# Reshaping a minibinder against an aspartate kinase

The starting design was a 72-residue minibinder with three strands and a helix, set against aspartate kinase from Terrabacteria group bacterium ANGP1. All structures here were computed rather than measured, so every effect on binding is a prediction.

Target sequence, possibly a single domain of the enzyme: MRVALHPAAVVRARVPATLERSLQSALGAVYAPFFTVRGPDVLVVTLQETEWMRLAARFSSAAVERGLRLISIDEAPPDPAFVNRLARVVAAAGVPASTFPAFYRDHLVVPAEHAQRCLDTVLQLGIET

Starting binder: NRYIYYFRDGNRTLVFEIIAEKDDDDEPDITVKASWDEDDDPEDPEEVRIQKERMKAAAKDIVEFFREVASR

The predicted pose of the binder on its target:
Amino acid sequence: MRVALHPAAVVRARVPATLERSLQSALGAVYAPFFTVRGPDVLVVTLQETEWMRLAARFSSAAVERGLRLISIDEAPPDPAFVNRLARVVAAAGVPASTFPAFYRDHLVVPAEHAQRCLDTVLQLGIET
Amino acid sequence: NRYIYYFRDGNRTLVFEIIAEKDDDDEPDITVKASWDEDDDPEDPEEVRIQKERMKAAAKDIVEFFREVASR
């Protein structure tokens, strides 16, 4: 498996669910990786800060968390338990990261001040598997 | 409650529907329906099964992530 800490800053925006269609339309132009979770009242979108800055005027009601980084794991073990182990190991190391699956890879989003510790933790897990 | 997880990286799209059922005060039951773009479908049925299981394994963490962030 290969682990990369992406250089670009990432943000997390909370957008009212009533704006879902507008947000999905605006995200159509985004090429960089992004994640959206839609719940009953709110969408949470995680994307590169530079991409969000292009959208931000249209979504002035959004609450935005900044200062995040993305770690990608390419060629991760195909074992379904790996995703759970990744989240558990990172939490045990005191790293406040969120784990997101993707097709043939896994991602973590982590505050910038914890990014190096998160990366080291993930690299160690890769040695043990 | 129902949650929709979307991931996109270029032209590759992954969509999960996650159903978290709560009665009164107990832990949620999680059911996952997964789909992805036909252009990205693996040719090996066993690999398709593995990828779906990986997505199901992450579903609880995704719901917990959402609840934490949305409550702010």

The binder's first strand paired with a target strand, its Ile4, Tyr6 and Arg8 making backbone hydrogen bonds to target Arg38, Thr36 and Phe34. Alongside, the binder's helix laid Ile62, Phe65 and Phe66 over a nonpolar target surface that included Val37, Val44 and Pro101. Binder Arg54 formed a salt bridge with target Asp106.

Each mutant was made from the best design up to that point, called the parent sequence.

## Mutant 1: F16Y, E38S

Neither Phe16, on the binder's second strand, nor Glu38, in one of its loops, had a steady target contact. By the model's reckoning, this mutant bound about as well as the parent sequence, which was kept. Tyr16 and Ser38 found no lasting partners either, probably explaining the indifference.

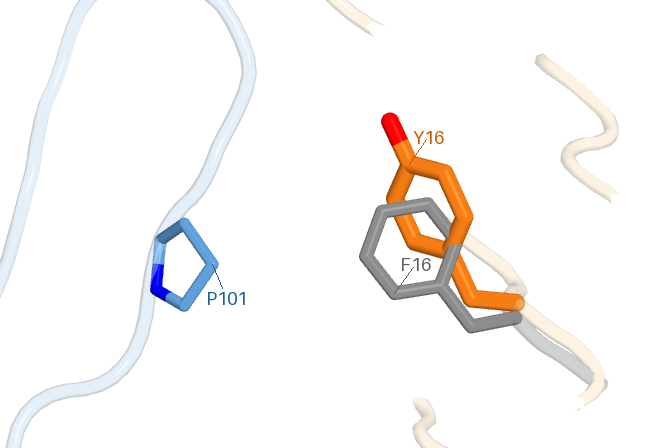
F16Y is shown near target Pro101, with the old side chain gray, the new one orange and the target blue. Each close-up shows one of several predicted models, with close polar atoms joined by dashes; only those that persist from model to model count as bonds in the text.

## Mutant 2: N1M, F65Q, F66Y

Binder Asn1 lay against target Pro40. On the helix, Phe65 covered target Arg12, Val37, Val44, Ser98 and Phe100, while Phe66 met target Val37, Gly39, Val42 and Val44. Placed in the parent sequence, these changes shifted predicted binding favorably, and all were carried forward.

Met1 stayed on target Pro40, and Gln65 retained only target Ser98. Tyr66 kept the old ring's partners, added target Pro40 and hydrogen-bonded to the target backbone at Gly39 and Val42. Its hydroxyl plausibly satisfied polar groups bordering a greasy patch, though its contribution was not isolated.

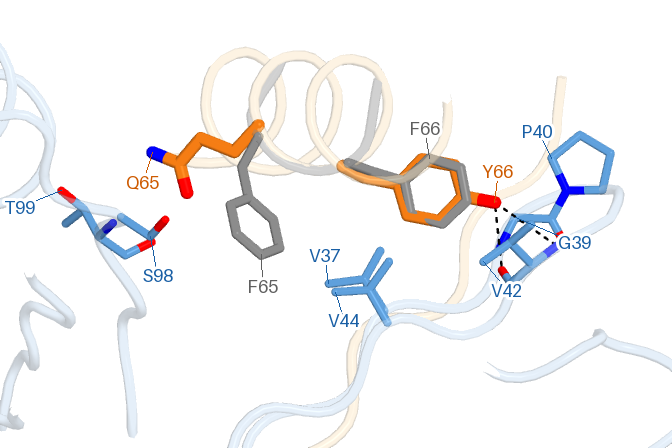
F66Y and F65Q are shown with target Val37, Gly39, Val42, Val44 and Ser98.

## Mutant 3: G10A, I62V

Binder loop residue Gly10 grazed target Tyr31, and helix residue Ile62 rested on target Val37 and Pro101. Following these changes, the complex was predicted to be about equally stable, so neither was adopted. Ala10 brushed target Ala32 and Arg105. Val62 kept isoleucine's partners, suggesting that a smaller side chain with the same branching sufficed.

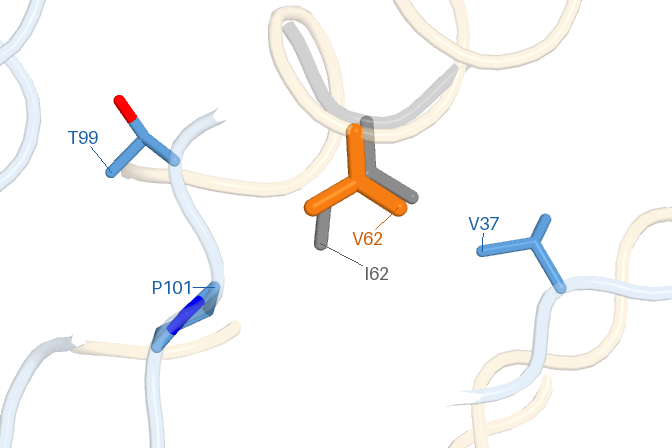
I62V is shown with target Val37, Thr99 and Pro101.

## Mutant 4: F7Y, D61E, R72K

Binder Phe7 sat on target Phe35 and Ala102, and helix residue Asp61 just reached target Ala87. The binder's terminal Arg72 bonded with target Arg14 and Glu65 but lay near positively charged target Arg12. The model rated this mutant level with the parent sequence, which stayed.

Tyr7 added target His107, Glu61 settled onto target Ala87, and Lys72 only skimmed target Arg14. Losing a salt bridge and a repulsion together may have roughly balanced out.

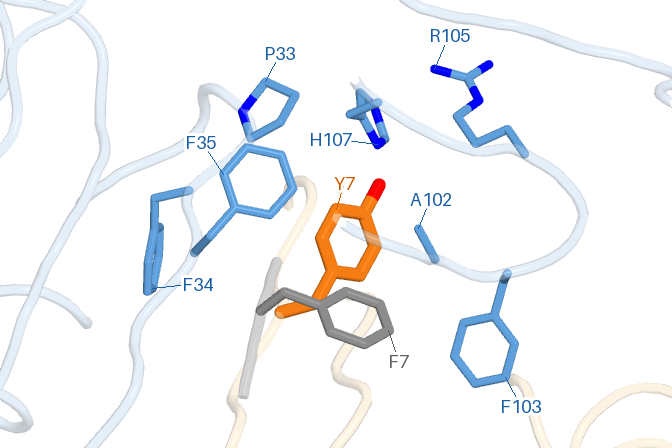
F7Y is shown with target Phe35, Ala102 and His107.

## Mutant 5: Y6M, M55L, D61L

Tyr6, on the binder's pairing strand, lay against target Thr36. On the helix, Met55 touched target Pro101 and Asp61 grazed target Ala87. Introduced together, the changes moved computed binding in a favorable direction, giving a new parent sequence.

Met6 preserved the backbone bond to target Thr36 while leaning on target Phe34. Leu55 reached target Pro101 and Phe103, Leu61 rested on target Ala87, and binder Ala57 and Ala58 gained target Pro80 and Val83. A better seating of strand and helix may have helped, but no single change could be credited.

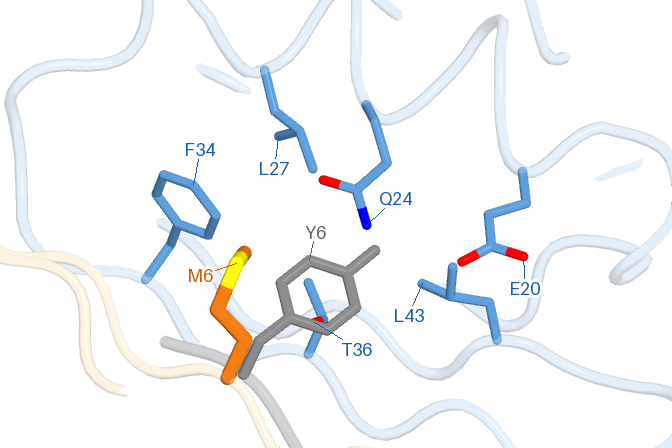
Y6M is shown with target Gln24, Leu27, Phe34 and Thr36.

## Mutant 6: Y5F, R12M

Binder Tyr5 nestled among target Phe35, Phe100 and Pro101, hydrogen-bonding to the proline's backbone. Binder Arg12, on the second strand, had no steady partner. After the changes, the modelled complex was about as stable as before, and the parent sequence stood.

Phe5 lost the hydrogen bond but touched target Phe35, Val37 and Phe100, while Met12 met target Phe103. Either the hydroxyl mattered little or new packing made up for it.

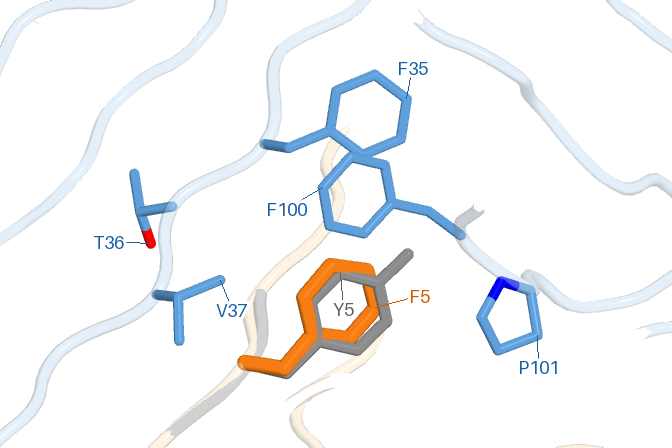
Y5F is shown with target Phe35, Val37, Phe100 and Pro101.

## Mutant 7: G10E, L14R, L61E

Binder Gly10 shared a backbone hydrogen bond with target Tyr31, second-strand Leu14 touched target Ala102 and Phe103, and Leu61 lay on target Ala87. In the model's estimate, the mutant bound about as well as the parent sequence, and it was set aside.

Glu10 traded the backbone bond for a salt bridge to target Arg105, perhaps an even exchange. Arg14 kept target Phe103 and Glu61 kept target Ala87, probably because charged side chains can still pack through their carbon stems.

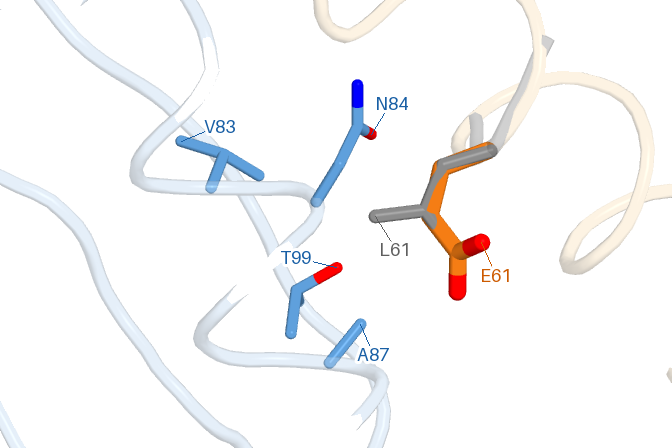
L61E is shown with target Val83, Asn84 and Ala87.

## Mutant 8: E47L, L55A

On the binder's helix, Glu47 leaned on target Tyr104, and Leu55 on target Pro101 and Phe103. Placed in the parent sequence, the pair improved predicted binding, and both were kept.

Leu47 still met target Tyr104, whereas Ala55 had no steady contact. Binder Phe7 and Phe16 now reached target Phe103 and Pro101, respectively. Leucine may have suited the tyrosine ring better than a carboxylate did, or alanine may have made room for the binder's aromatic rings; the changes were not tested apart.

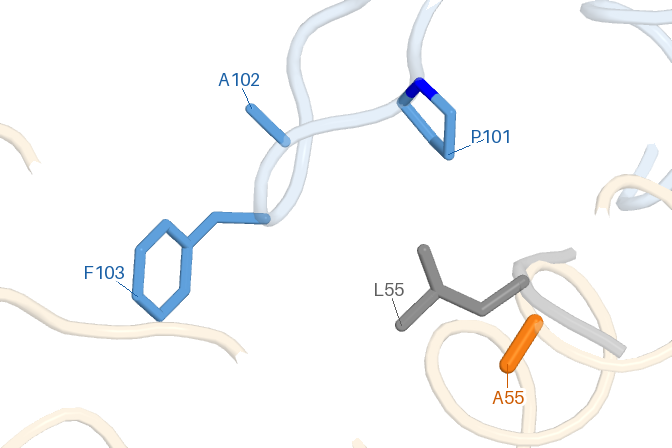
L55A is shown with target Pro101, Ala102 and Phe103.

## Mutant 9: D9E, R54K

Binder Asp9, ending the first strand, touched target Pro33. Helix residue Arg54 lay on target Pro80, bonded to the target backbone at Phe103 and Arg105, and paired with target Asp106. Following the changes, computed stability was essentially unaltered, and the parent sequence remained.

Lys54 reproduced those interactions and added target Pro101, suggesting that either long, positive side chain could serve. Glu9 gained a salt bridge to target Arg105 without evident benefit.

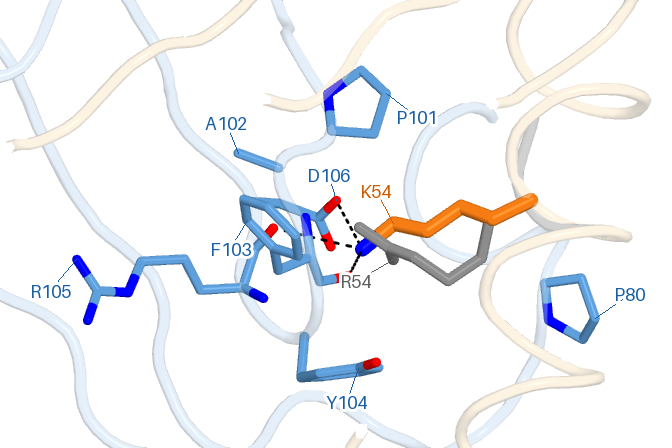
R54K is shown with target Pro80, Phe103, Arg105 and Asp106.

## Mutant 10: G10I, Q51L, V69A

Binder Gly10 bonded to target Tyr31. On the helix, Gln51 touched target Phe103 and Tyr104, and Val69 touched target Arg12, Arg14 and Val44. By the model's reckoning, this mutant was a weaker binder than the parent sequence, and it was dropped.

Ile10 lost the backbone bond and lay against target Tyr104 and Arg105. Leu51 kept only target Phe103, Ala69 kept only target Val44, and binder Phe7 and Asp9 left target Pro33. Thinner helix packing or a displaced strand end could have been responsible.

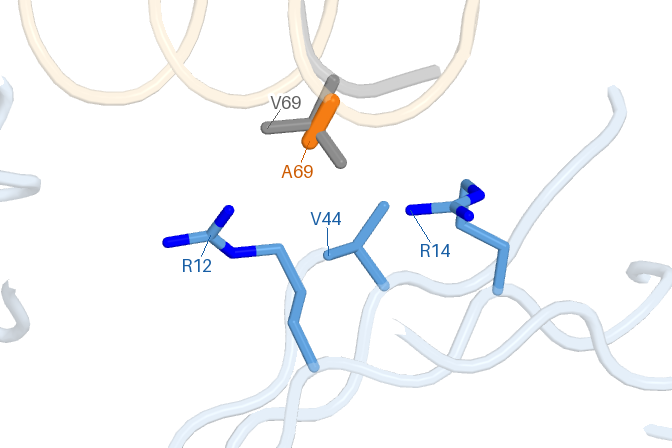
V69A is shown with target Arg12, Arg14 and Val44.

## Mutant 11: R8M, I62L

Binder Arg8 paired with and lay against target Phe34, while Ile62 sat on target Val37 and Pro101. In the parent sequence, these changes shifted predicted binding sharply for the worse and were discarded.

Met8 retained arginine's contacts, but Leu62 exchanged target Val37 for Phe100. Binder Tyr5 lost target Phe35, and binder Phe7 lost target Pro33 and Phe103. Leucine branches farther from the backbone than isoleucine or valine and may have unsettled those rings, although removing the arginine could also have mattered.

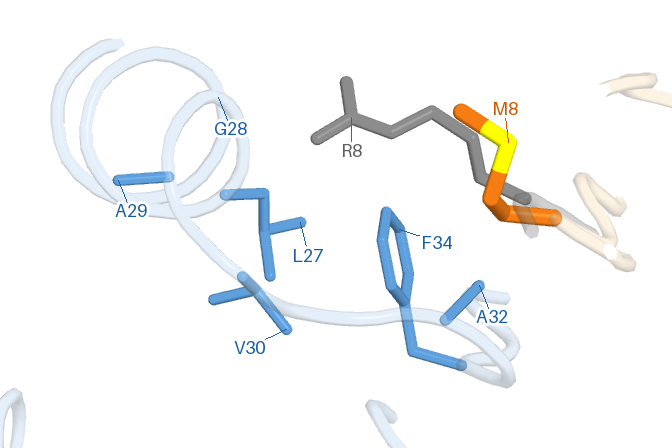
R8M is shown with target Leu27, Gly28, Ala32 and Phe34.

## Mutant 12: Y3W, A70L

Tyr3, early in the binder's first strand, covered target Gly39, and Ala70, late in its helix, touched target Val42. With these changes the complex was expected to be about equally stable, and neither was retained. Trp3 still covered target Gly39. Leu70 added target Arg14, but binder Tyr66 stopped packing against target Val42, so extra bulk seemingly just redistributed contact.

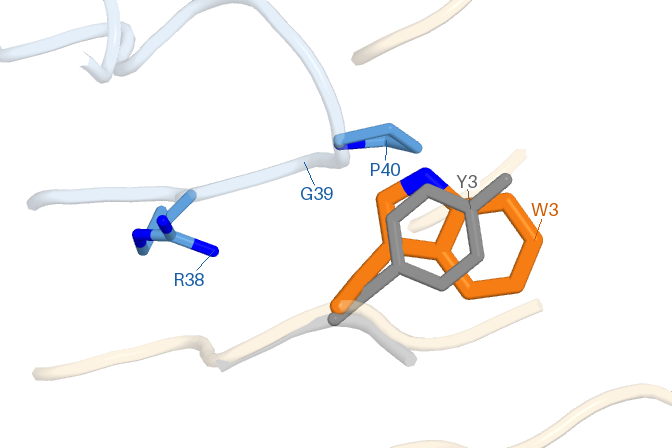
Y3W is shown with target Arg38, Gly39 and Pro40.

## Mutant 13: F7I, R54V

Binder Phe7 sat among target Pro33, Phe35, Ala102, Phe103 and His107, while binder Arg54 held target Asp106 and the nearby backbone. The model judged this mutant a far weaker binder than the parent sequence, which was kept.

The mutant could not be placed reliably on the target, so its contacts were unknown. Isoleucine lacks a broad ring, and valine's side chain cannot form salt bridges or hydrogen bonds. Either loss, or both, might have undone the interface.

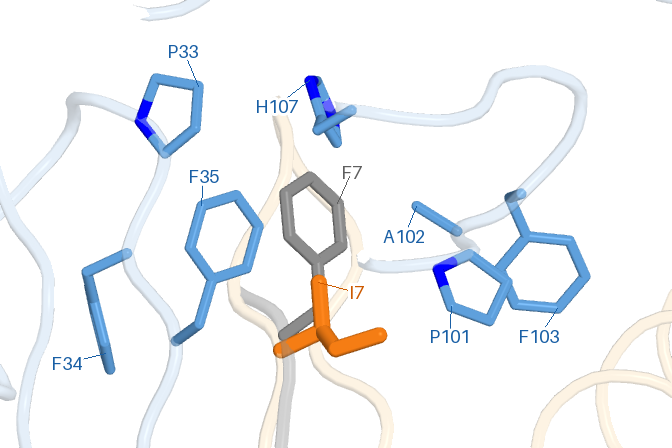
F7I is shown with target Pro33, Phe35, Ala102, Phe103 and His107.

## Mutant 14: R12Y, E17V, D26G

On the binder's second strand, Arg12 now touched target Phe103, while Glu17 lacked a steady partner, as did loop residue Asp26. The changes left modelled binding about where it was and were not carried forward.

Tyr12 lay on target Phe103 and bonded to its backbone, but binder Phe7 and Leu14 lost that residue, possibly cancelling any gain. Val17 and Gly26 made no lasting contact.

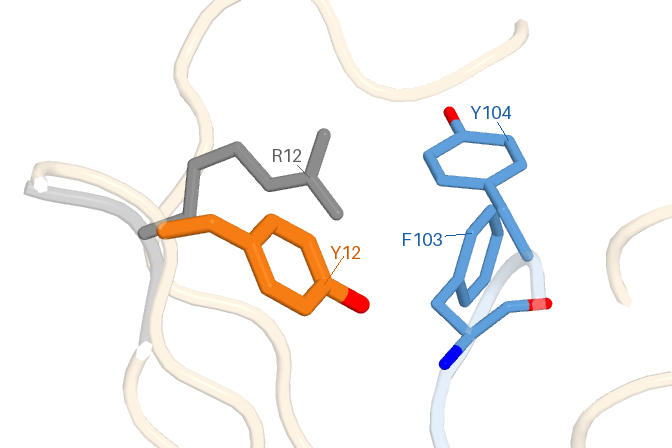
R12Y is shown with target Phe103 and Tyr104.

## Mutant 15: R2I, I4V, F7Y

Along the binder's first strand, Arg2 skimmed target Arg38 and Gly39, Ile4 paired with target Arg38, and Phe7 filled the site around target Phe35. Afterward, the complex's predicted stability was much the same, so the parent sequence stayed.

Ile2 remained peripheral, and Val4 kept the backbone bond. Tyr7 held all of phenylalanine's partners except target Pro33, again suggesting that either ring fitted.

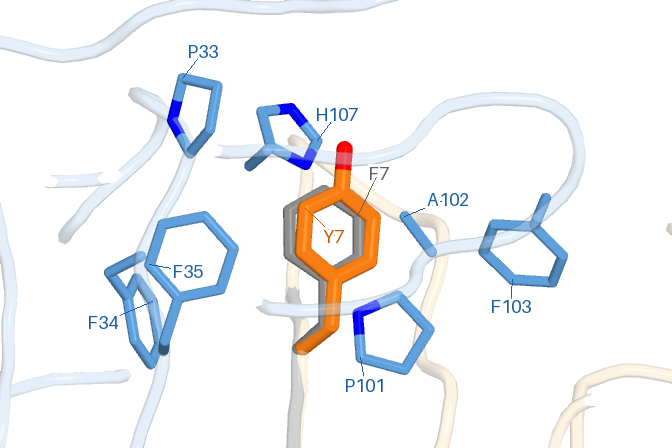
F7Y is shown with target Pro33, Phe35, Phe103 and His107.

## Mutant 16: D40M, I50P

Binder loop residue Asp40 touched target Phe103, and helix residue Ile50 brushed target Pro78 and Pro80. By the model's estimate, the mutant roughly matched the parent sequence in binding, and it was not adopted.

Met40 had no steady partner, while Pro50 met target Tyr104. Proline often disrupts helices, and the contacts did not explain why it was tolerated here.

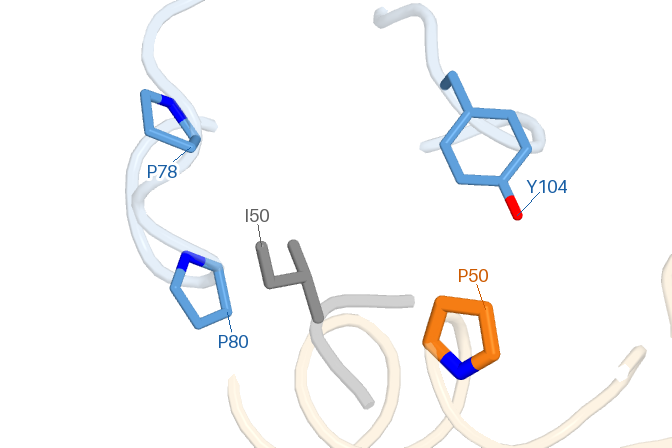
I50P is shown with target Pro78, Pro80 and Tyr104.

## The final design

Mutant 8 was the best overall, differing from the start by N1M, Y6M, E47L, M55A, D61L, F65Q and F66Y. It was predicted to bind far better than the starting design, and its interface was modelled with confidence.

Final binder: MRYIYMFRDGNRTLVFEIIAEKDDDDEPDITVKASWDEDDDPEDPELVRIQKERAKAAAKLIVEQYREVASR

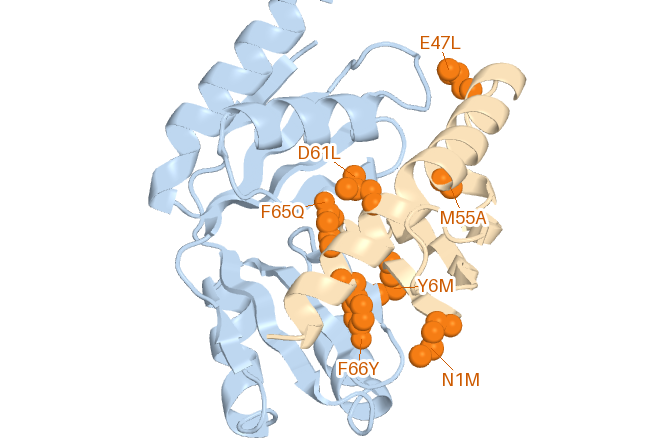
The whole final complex is shown with the target pale blue, the binder pale orange and side chains that differ from the start as orange spheres.

## What this target wants from a binder

The predictions favored a strand paired with target Phe34, Thr36 and Arg38, carrying phenylalanine or tyrosine at binder positions 5 and 7. On the binder's helix, they favored arginine or lysine at 54 for target Asp106, and isoleucine or valine at 62 over target Val37 and Pro101.

The predicted gains came in groups of binder residues: Tyr66, bonding to the target backbone, with Met1 and Gln65; Met6 with leucines at 55 and 61; and then Leu47, against target Tyr104, with a small alanine at 55. Position 61 also accepted glutamate, and new salt bridges to target Arg105 brought no evident gain.

The predictions most strongly disfavored removing the binder's ring at 7 together with its charge at 54, and combining Met8 with Leu62. They also argued against combining Ile10, Leu51 and Ala69. Since none of these changes was tested alone, the cautious choice is to avoid each of them.